The target was dihydroneopterin aldolase, a folate biosynthesis enzyme, from Alphaproteobacteria: MSEQLVQLDLTDRAAVRTIRLSSISVRDIVVDADIGVHAHEIGQPQPLVISVTLEIDAPRADRIDETIDYNGIVALAEALGMERIGLIETFAQRLASECLDVVGVHSADVTVDKPQALGNGVASTRLVMTAGSSPFRA

The starting design was a minibinder of 67 residues: MNPRAVAQLASWIRLFLRSVEDGLEHLEELARTSPEQFERKSAKFRRWASEPTAHYARQIEALLAAS

Folding the sequences together gives this model.
Amino acid sequence: MSEQLVQLDLTDRAAVRTIRLSSISVRDIVVDADIGVHAHEIGQPQPLVISVTLEIDAPRADRIDETIDYNGIVALAEALGMERIGLIETFAQRLASECLDVVGVHSADVTVDKPQALGNGVASTRLVMTAGSSPFRA
Amino acid sequence: MNPRAVAQLASWIRLFLRSVEDGLEHLEELARTSPEQFERKSAKFRRWASEPTAHYARQIEALLAAS
Repeated sequence: MSEQLVQLDLTDRAAVRTIRLSSISVRDIVVDADIGVHAHEIGQPQPLVISVTLEIDAPRADRIDETIDYNGIVALAEALGMERIGLIETFAQRLASECLDVVGVHSADVTVDKPQALGNGVASTRLVMTAGSSPFRA
Repeated sequence: MNPRAVAQLASWIRLFLRSVEDGLEHLEELARTSPEQFERKSAKFRRWASEPTAHYARQIEALLAAS
């Protein structure tokens, strides 16, 4: 009796497969930004290269309304480029924080490259920001 | 209508409109203080806002048609 059930269960172990991580990336967004703290940089736009990966709820169906809007990510990055921001770290923190305001986004991984910062090499920052649980709901 | 999709779209639209409002406030100040910067920044603002405005309008229309 139990051997038959176990053997039937083993042949039925063709898996229920689950998604453990679902993410969307937009890479190499180029933004002509008012960035930097040195006097020669203020008022002199320079390119930033931005990559964003968002941890999201996986789409439940093959429909555009079940996924994250790539255009929204680009629009946020470009909007920040219109502001005066000193540090690329601050730019990355702002962008990640705004992405986390979007329903269905659980984590934001942002890289910002400042290719004109150095004569040789590329200055870059990366951070990962996650949605936290509220400490007031205990 | 998918409630998760509605909530997510509302999130994106809220963020976009906040950026539009901030950009328009900045342009209003520049109109008073620096005509050269106003011209430059308003051209940049128009290029930035154009595609997301059209995009979100289409998404709203699609939600309304699906009912």

The site combined nonpolar target residues, including Ile68, Ala75, Leu76, Ala79, Met82 and Val102, with acidic ones such as Glu66, Asp69, Glu98 and Asp101. The binder laid two helices across it, the first running past target Val102 and Leu76, the second past Ala75 and Met82. Every structure and binding outcome here was computed rather than measured. Each mutant was made from the best design so far, called the parent, and its swaps were kept only if it came out ahead.

Changing binder alanine 7 to lysine left predicted affinity about the same. Both side chains rested against target Val103 from the first helix, and the added positive charge found no acidic partner.

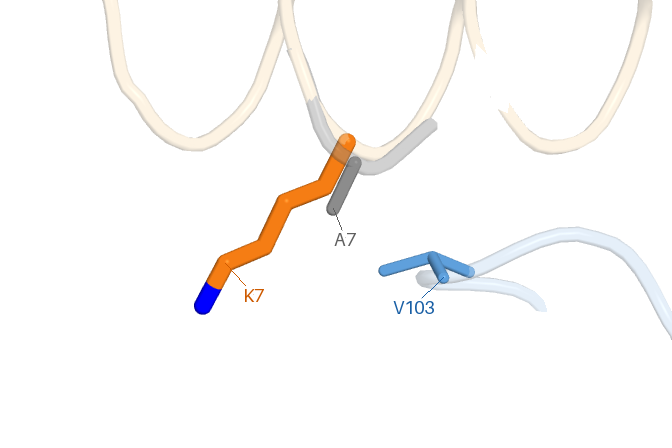
Alanine 7 to lysine beside target Val103, with the old side chain gray, the new one orange and target residues blue. In every panel, a dashed line is a polar contact in that particular model; a bond that most other predictions lack is treated as absent in the text.

A mutant combining arginine 4 to methionine with tryptophan 12 to lysine came out far behind in the prediction. In the parent, Arg4 formed salt bridges with target Asp57 and Glu66, while Trp12 lay against Asp69, Gly72, Ile73, Leu76 and Val102. The mutant could not be placed reliably on the target. A charged lysine probably suited that largely nonpolar patch poorly, although the two swaps were not separated.

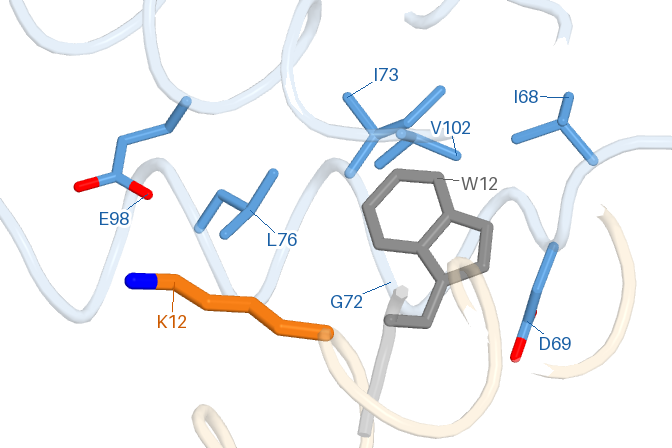
Tryptophan 12 to lysine among target Asp69, Gly72, Ile73, Leu76 and Val102.

Swapping proline 52 to glutamine was expected to enhance affinity greatly, and this mutant became the parent. Position 52, in the second helix, still touched target Ala75. The gains appeared elsewhere along that helix: binder Lys41 reached target Asp34 and the backbone of Met82, and binder Gln59 hydrogen bonded to target Asp69. Proline cannot donate a backbone hydrogen bond and tends to bend helices, so removing it may have let the whole helix sit better.

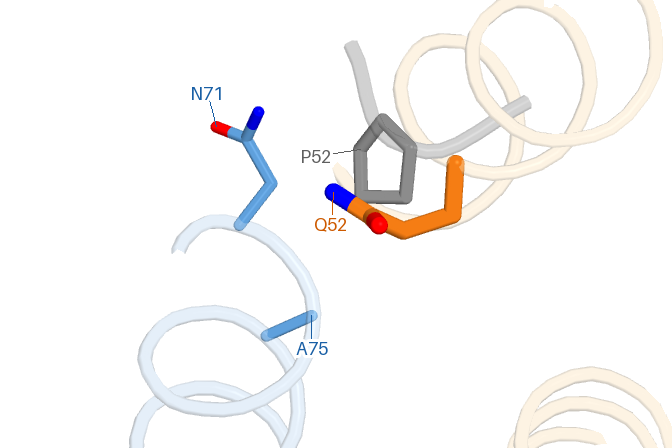
Proline 52 to glutamine near target Asn71 and Ala75.

Leucine 15 to glycine, together with phenylalanine 45 to tryptophan, was expected to reduce affinity. Leu15 had covered target Leu76, Glu98 and Asp101, whereas glycine only grazed Glu98. Either aromatic residue at position 45 met target Met82. Binder Arg18 gained a salt bridge to target Glu98, but binder Gln8 left target Ile68. Lost packing and glycine's weak preference for helices were plausible causes.

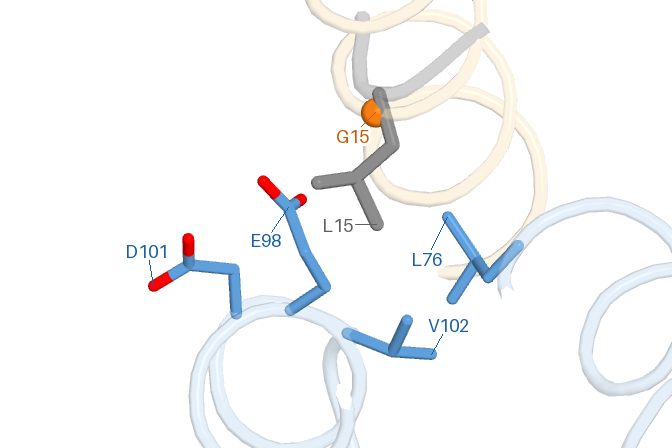
Leucine 15 to glycine facing target Leu76, Glu98, Asp101 and Val102.

With glutamine 8 to asparagine and histidine 26 to aspartate, the prediction stayed level with the parent. The shorter amide kept the hydrogen bond to the backbone of target Val103 but no longer reached Ile68. Position 26 only skimmed target Met82 before and after, so it probably had little to lose.

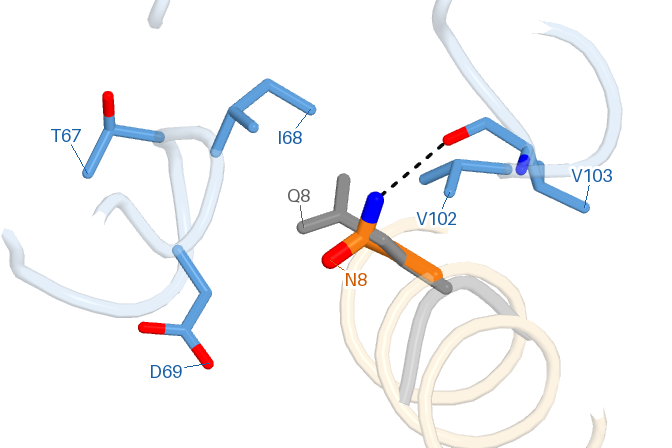
Glutamine 8 to asparagine near target Ile68, Val102 and Val103.

Pairing arginine 4 to glutamate with arginine 40 to alanine made no clear difference to predicted affinity. Arg4 had touched target Asp57 while lying near the like charge of Arg60, and glutamate turned that repulsion into a salt bridge. Binder Lys44 also gained a salt bridge to target Asp32, but Ala40 lost touch with target Pro45. Gains and losses may have cancelled, or all been small.

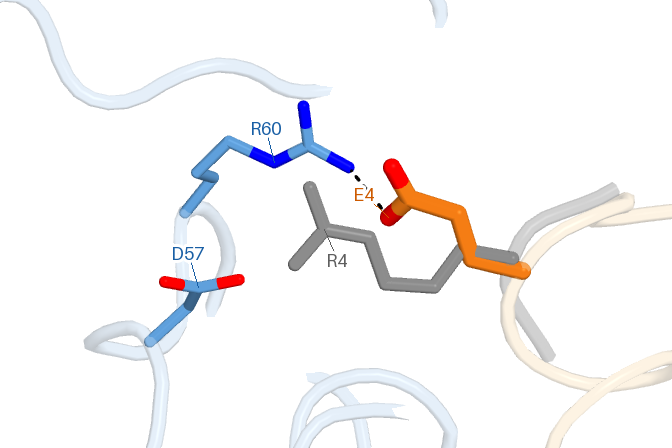
Arginine 4 to glutamate beside target Asp57 and Arg60.

The mutant carrying arginine 4 to lysine and glutamine 8 to valine came out even in the prediction. Lys4 formed a salt bridge with target Asp57. Valine, whose side chain cannot hydrogen bond, simply leaned on target Val103, giving up glutamine's bond there and its contact with Ile68. Binder Gln59 also lost its bond to target Asp69, without an evident net cost.

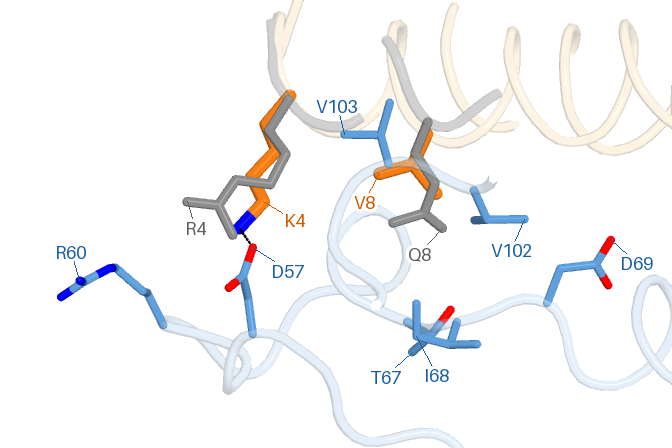
Arginine 4 to lysine and glutamine 8 to valine, with target Asp57, Arg60, Ile68 and Val103.

Arginine 4 to alanine plus tryptophan 12 to glutamine was expected to reduce affinity sharply. No dependable bound arrangement emerged, so new contacts could not be assigned. Since position 4 had tolerated even a charge reversal, the likelier cause was replacing the broad ring of Trp12, which covered target Gly72, Ile73, Leu76 and Val102, with a smaller polar group.

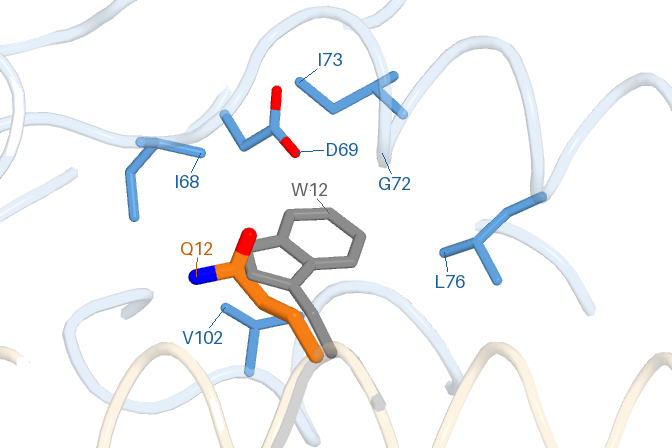
Tryptophan 12 to glutamine, with the mutant laid onto the parent's pose, near target Gly72, Ile73, Leu76 and Val102.

Predicted affinity held steady after lysine 41 to glycine and tyrosine 56 to histidine. Glycine gave up a salt bridge to target Asp34 and a hydrogen bond to the backbone of Met82, and histidine lost tyrosine's faint contact with target Asp69 and Gly72. Binder His26 meanwhile settled against target Glu83. The bonds of Lys41 seemed dispensable, as polar contacts often are where water competes for them.

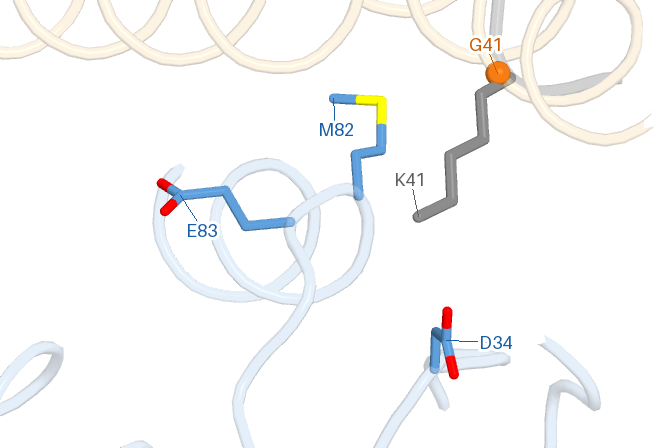
Lysine 41 to glycine near target Asp34, Met82 and Glu83.

Glutamine 8 to arginine, made alongside serine 34 to aspartate, came out neither ahead nor behind in the prediction. Arg8 lay against target Ile68 and Val102 and bonded to the backbone of Asp65 and Thr67 instead of Val103, apparently an even trade. Position 34, in a binder loop, had no lasting target contact in either form.

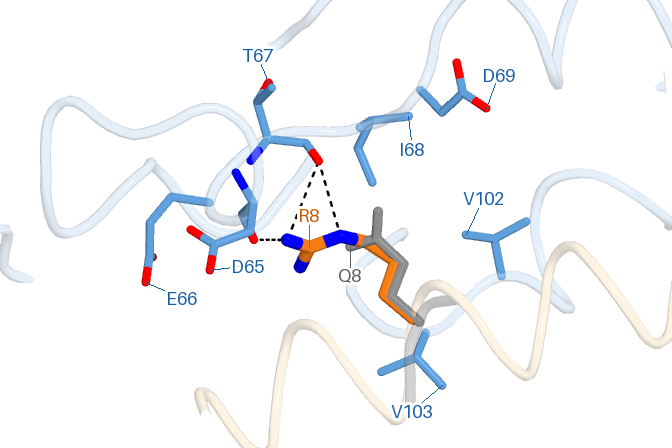
Glutamine 8 to arginine among target Asp65, Thr67, Ile68, Val102 and Val103.

A mutant with leucine 15 to isoleucine and lysine 41 to asparagine came out ahead in the prediction, and both swaps passed into the parent. Ile15 kept target Leu76 and Asp101 and exchanged Glu98 for the nonpolar Val102. Asn41 lost lysine's bonds and merely brushed target Met82. Binder His26 gained contact with target Glu83, but binder Gln8 lost its bond to target Val103, binder Trp48 left target Glu78, and binder Asp22 came near the like charge of target Glu98. These mixed changes did not explain the gain, and neither swap could be credited alone.

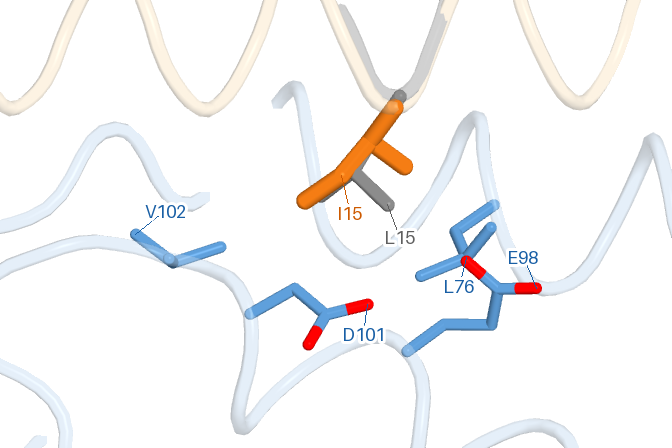
Leucine 15 to isoleucine facing target Leu76, Glu98, Asp101 and Val102.

Tried alone on this parent, glutamine 8 to arginine left the prediction essentially unchanged. Arginine again bonded to the backbone of target Asp65 and Thr67 and stayed against Ile68, while binder Arg4 lost its bonds to the backbone of target Asp57 and Ala58. New hydrogen bonds at one position could thus be accompanied by losses a helical turn away.

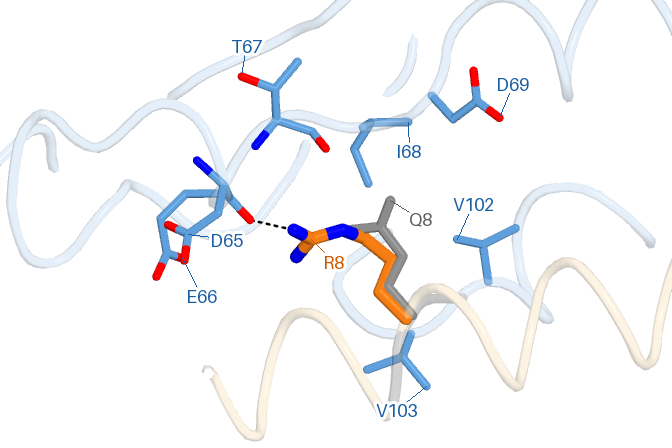
Glutamine 8 to arginine beside target Asp65, Thr67, Ile68 and Val102.

Together, aspartate 22 to arginine and glycine 23 to leucine were expected to enhance affinity, and the mutant became the parent. Asp22 had paired with target Arg94 but sat near the negative Glu83 and Glu98. Arginine reversed this, bridging both glutamates at the price of lying near Arg94. Leu23 covered target Ala79 and Met82, where glycine had offered nothing. Better charge matching and added nonpolar packing could each have helped, outweighing the contacts that binder Ile15 lost with target Val102 and binder Phe45 with target Met82.

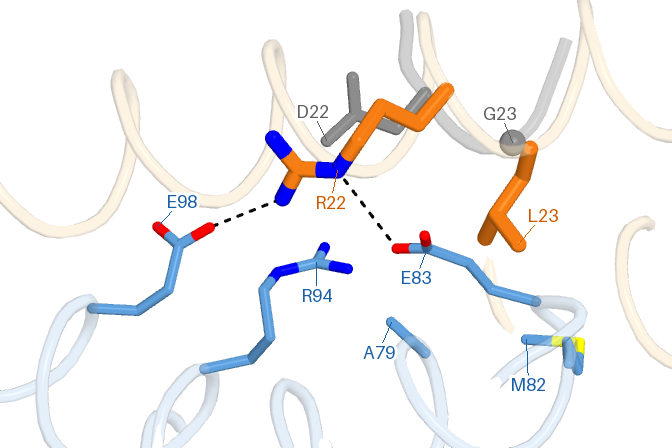
Aspartate 22 to arginine and glycine 23 to leucine, with target Ala79, Met82, Glu83, Arg94 and Glu98.

The swap of arginine 4 to tyrosine was expected to leave affinity much as it was. Tyrosine moved onto target Val103, abandoning Asp57 and the salt bridge with Glu66 but escaping repulsion from Arg60. Binder Ile15 slipped off target Asp101. Position 4 again appeared to accept very different chemistry.

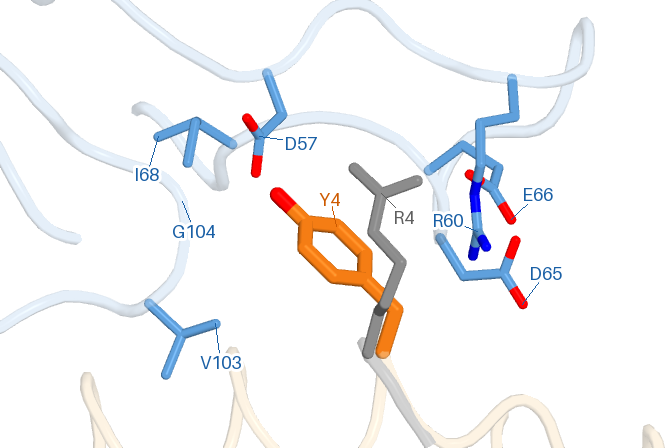
Arginine 4 to tyrosine near target Asp57, Arg60, Glu66 and Val103.

Changing asparagine 41 to leucine produced a rough tie in the prediction. Leucine made fuller contact with target Met82, a suitable nonpolar partner. However, binder Lys44 lost its salt bridge to target Asp32 and binder Ile15 its contact with target Asp101, which may have offset any benefit.

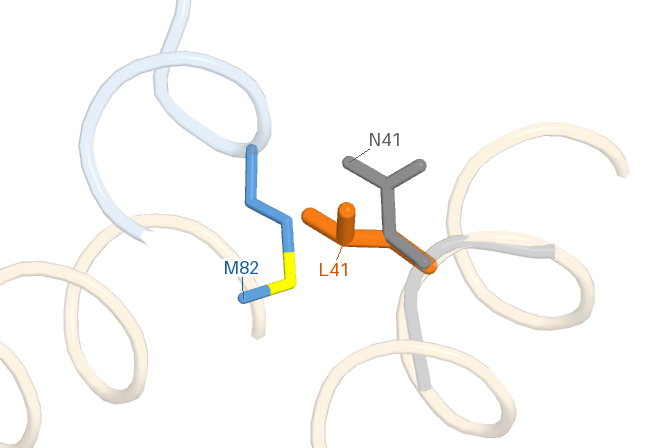
Asparagine 41 to leucine beside target Met82.

Glutamine 52 to tyrosine with histidine 55 to aspartate came out level in the prediction. Tyr52 stayed on target Ala75 and hydrogen bonded to Glu78 in place of Asn71. Asp55 lost histidine's bonds to target Asp69 and Asn71 and put a negative charge near Asp69. Binder Gln8 also shifted its backbone partners from target Thr67 and Asp69 to Val103. The contacts did not show why the repulsion was tolerated.

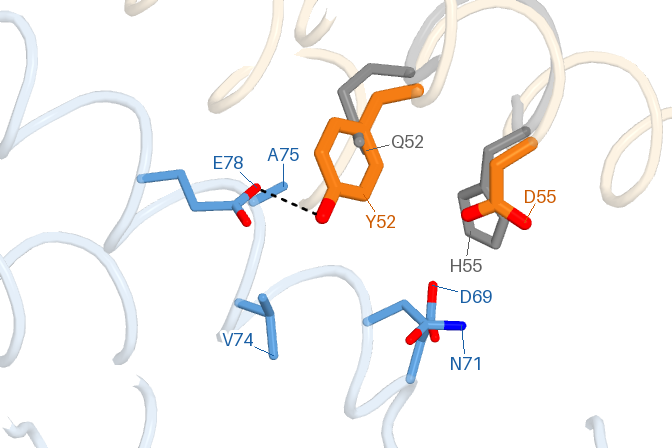
Glutamine 52 to tyrosine and histidine 55 to aspartate, with target Asp69, Asn71, Ala75 and Glu78.

When lysine 44 to aspartate was combined with tryptophan 48 to phenylalanine, the mutant fell behind in the prediction. Asp44 still touched target Met82 but lost the salt bridge and backbone hydrogen bond to Asp32. Phe48 remained on target Ala75, Ala79 and Met82, yet it no longer reached Glu78 and lacked the ring NH that had bonded to the backbone of Ala75. Most packing survived, suggesting that the polar bonds at one or both positions mattered.

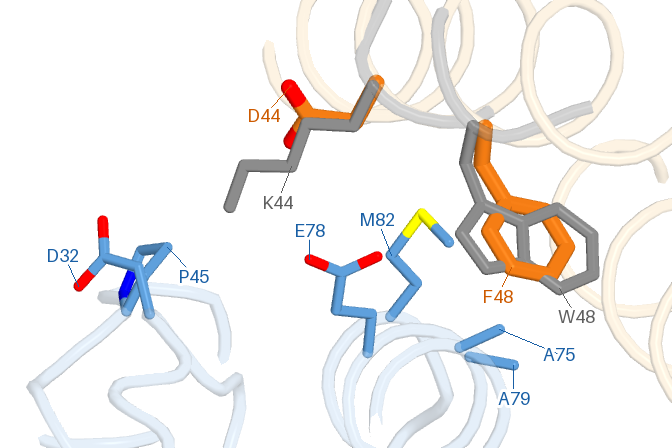
Lysine 44 to aspartate and tryptophan 48 to phenylalanine, with target Asp32, Ala75, Glu78, Ala79 and Met82.

Alanine 5 to tyrosine and tryptophan 12 to valine were jointly expected to reduce affinity. Tyr5 touched target Asp65 just as alanine had. Val12 retained only target Val102, leaving Asp69, Gly72 and Ile73, and binder Gln8 lost its bonds to the backbone of target Thr67 and Asp69. Binder Ser11 and Ile15 picked up contacts with target Val103 and Val102, respectively. Alongside the lysine and glutamine mutants, this suggested that position 12 needed size as well as nonpolar character.

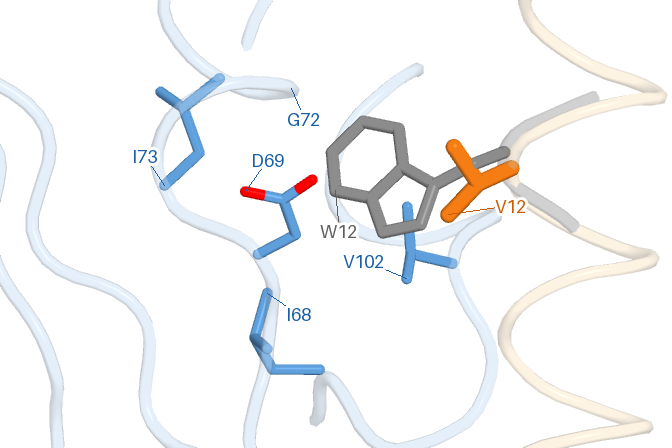
Tryptophan 12 to valine among target Asp69, Gly72, Ile73 and Val102.

Returning isoleucine 15 to leucine while changing serine 19 to alanine had no clear effect on predicted affinity. Leu15 kept target Leu76 and Asp101 and regained Glu98, and position 19 remained at the fringe of target Ala79. Binder Trp12 recovered target Leu76, while binder Arg18 and Gln8 lost bonds to target Glu98 and Thr67, respectively. Leucine and isoleucine appeared roughly interchangeable in this setting.

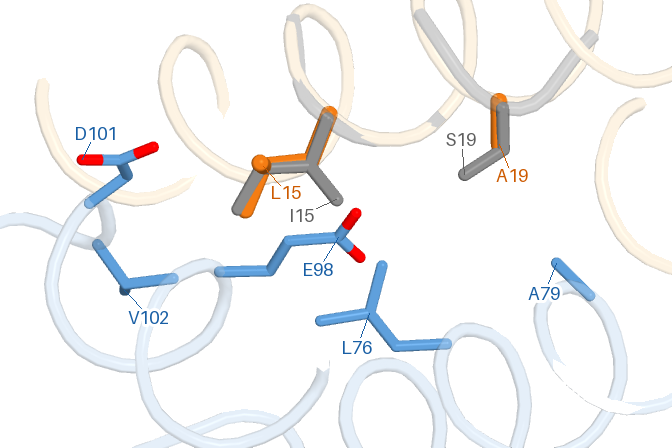
Isoleucine 15 to leucine and serine 19 to alanine, with target Leu76, Ala79, Glu98 and Asp101.

The best design carried leucine 15 to isoleucine, aspartate 22 to arginine, glycine 23 to leucine, lysine 41 to asparagine and proline 52 to glutamine. It came out far ahead of the start in the prediction, with a confidently modelled interface.

Its sequence was: MNPRAVAQLASWIRIFLRSVERLLEHLEELARTSPEQFERNSAKFRRWASEQTAHYARQIEALLAAS

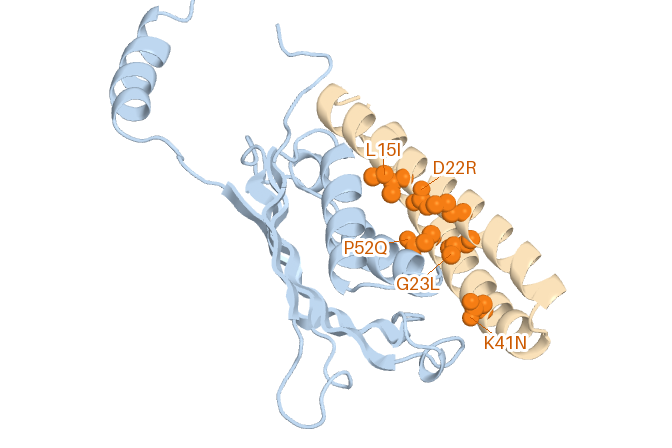
The whole final complex, with the target pale blue, the binder pale orange and side chains that differ from the start as orange spheres.

Against this target, the predictions favored two helices covering the nonpolar surface, with positive side chains reaching the surrounding acids. On the binder's first helix, that meant a large aromatic tryptophan at 12, leucine or isoleucine at 15 over target Leu76, and the pairing of Arg22, between target Glu83 and Glu98, with Leu23 on target Ala79 and Met82. On the second, they favored keeping Lys44 and Trp48 together for their bonds to target Asp32 and Ala75, and a residue such as glutamine in place of proline at 52. Binder positions 4, 7, 8 and 41 accepted varied side chains, and an extra contact there did not reliably improve predicted affinity. The choices to avoid, mostly inferred from paired swaps, were a smaller or polar residue at 12, glycine at 15, aspartate at 22 with glycine at 23, aspartate at 44 with phenylalanine at 48, and proline at 52.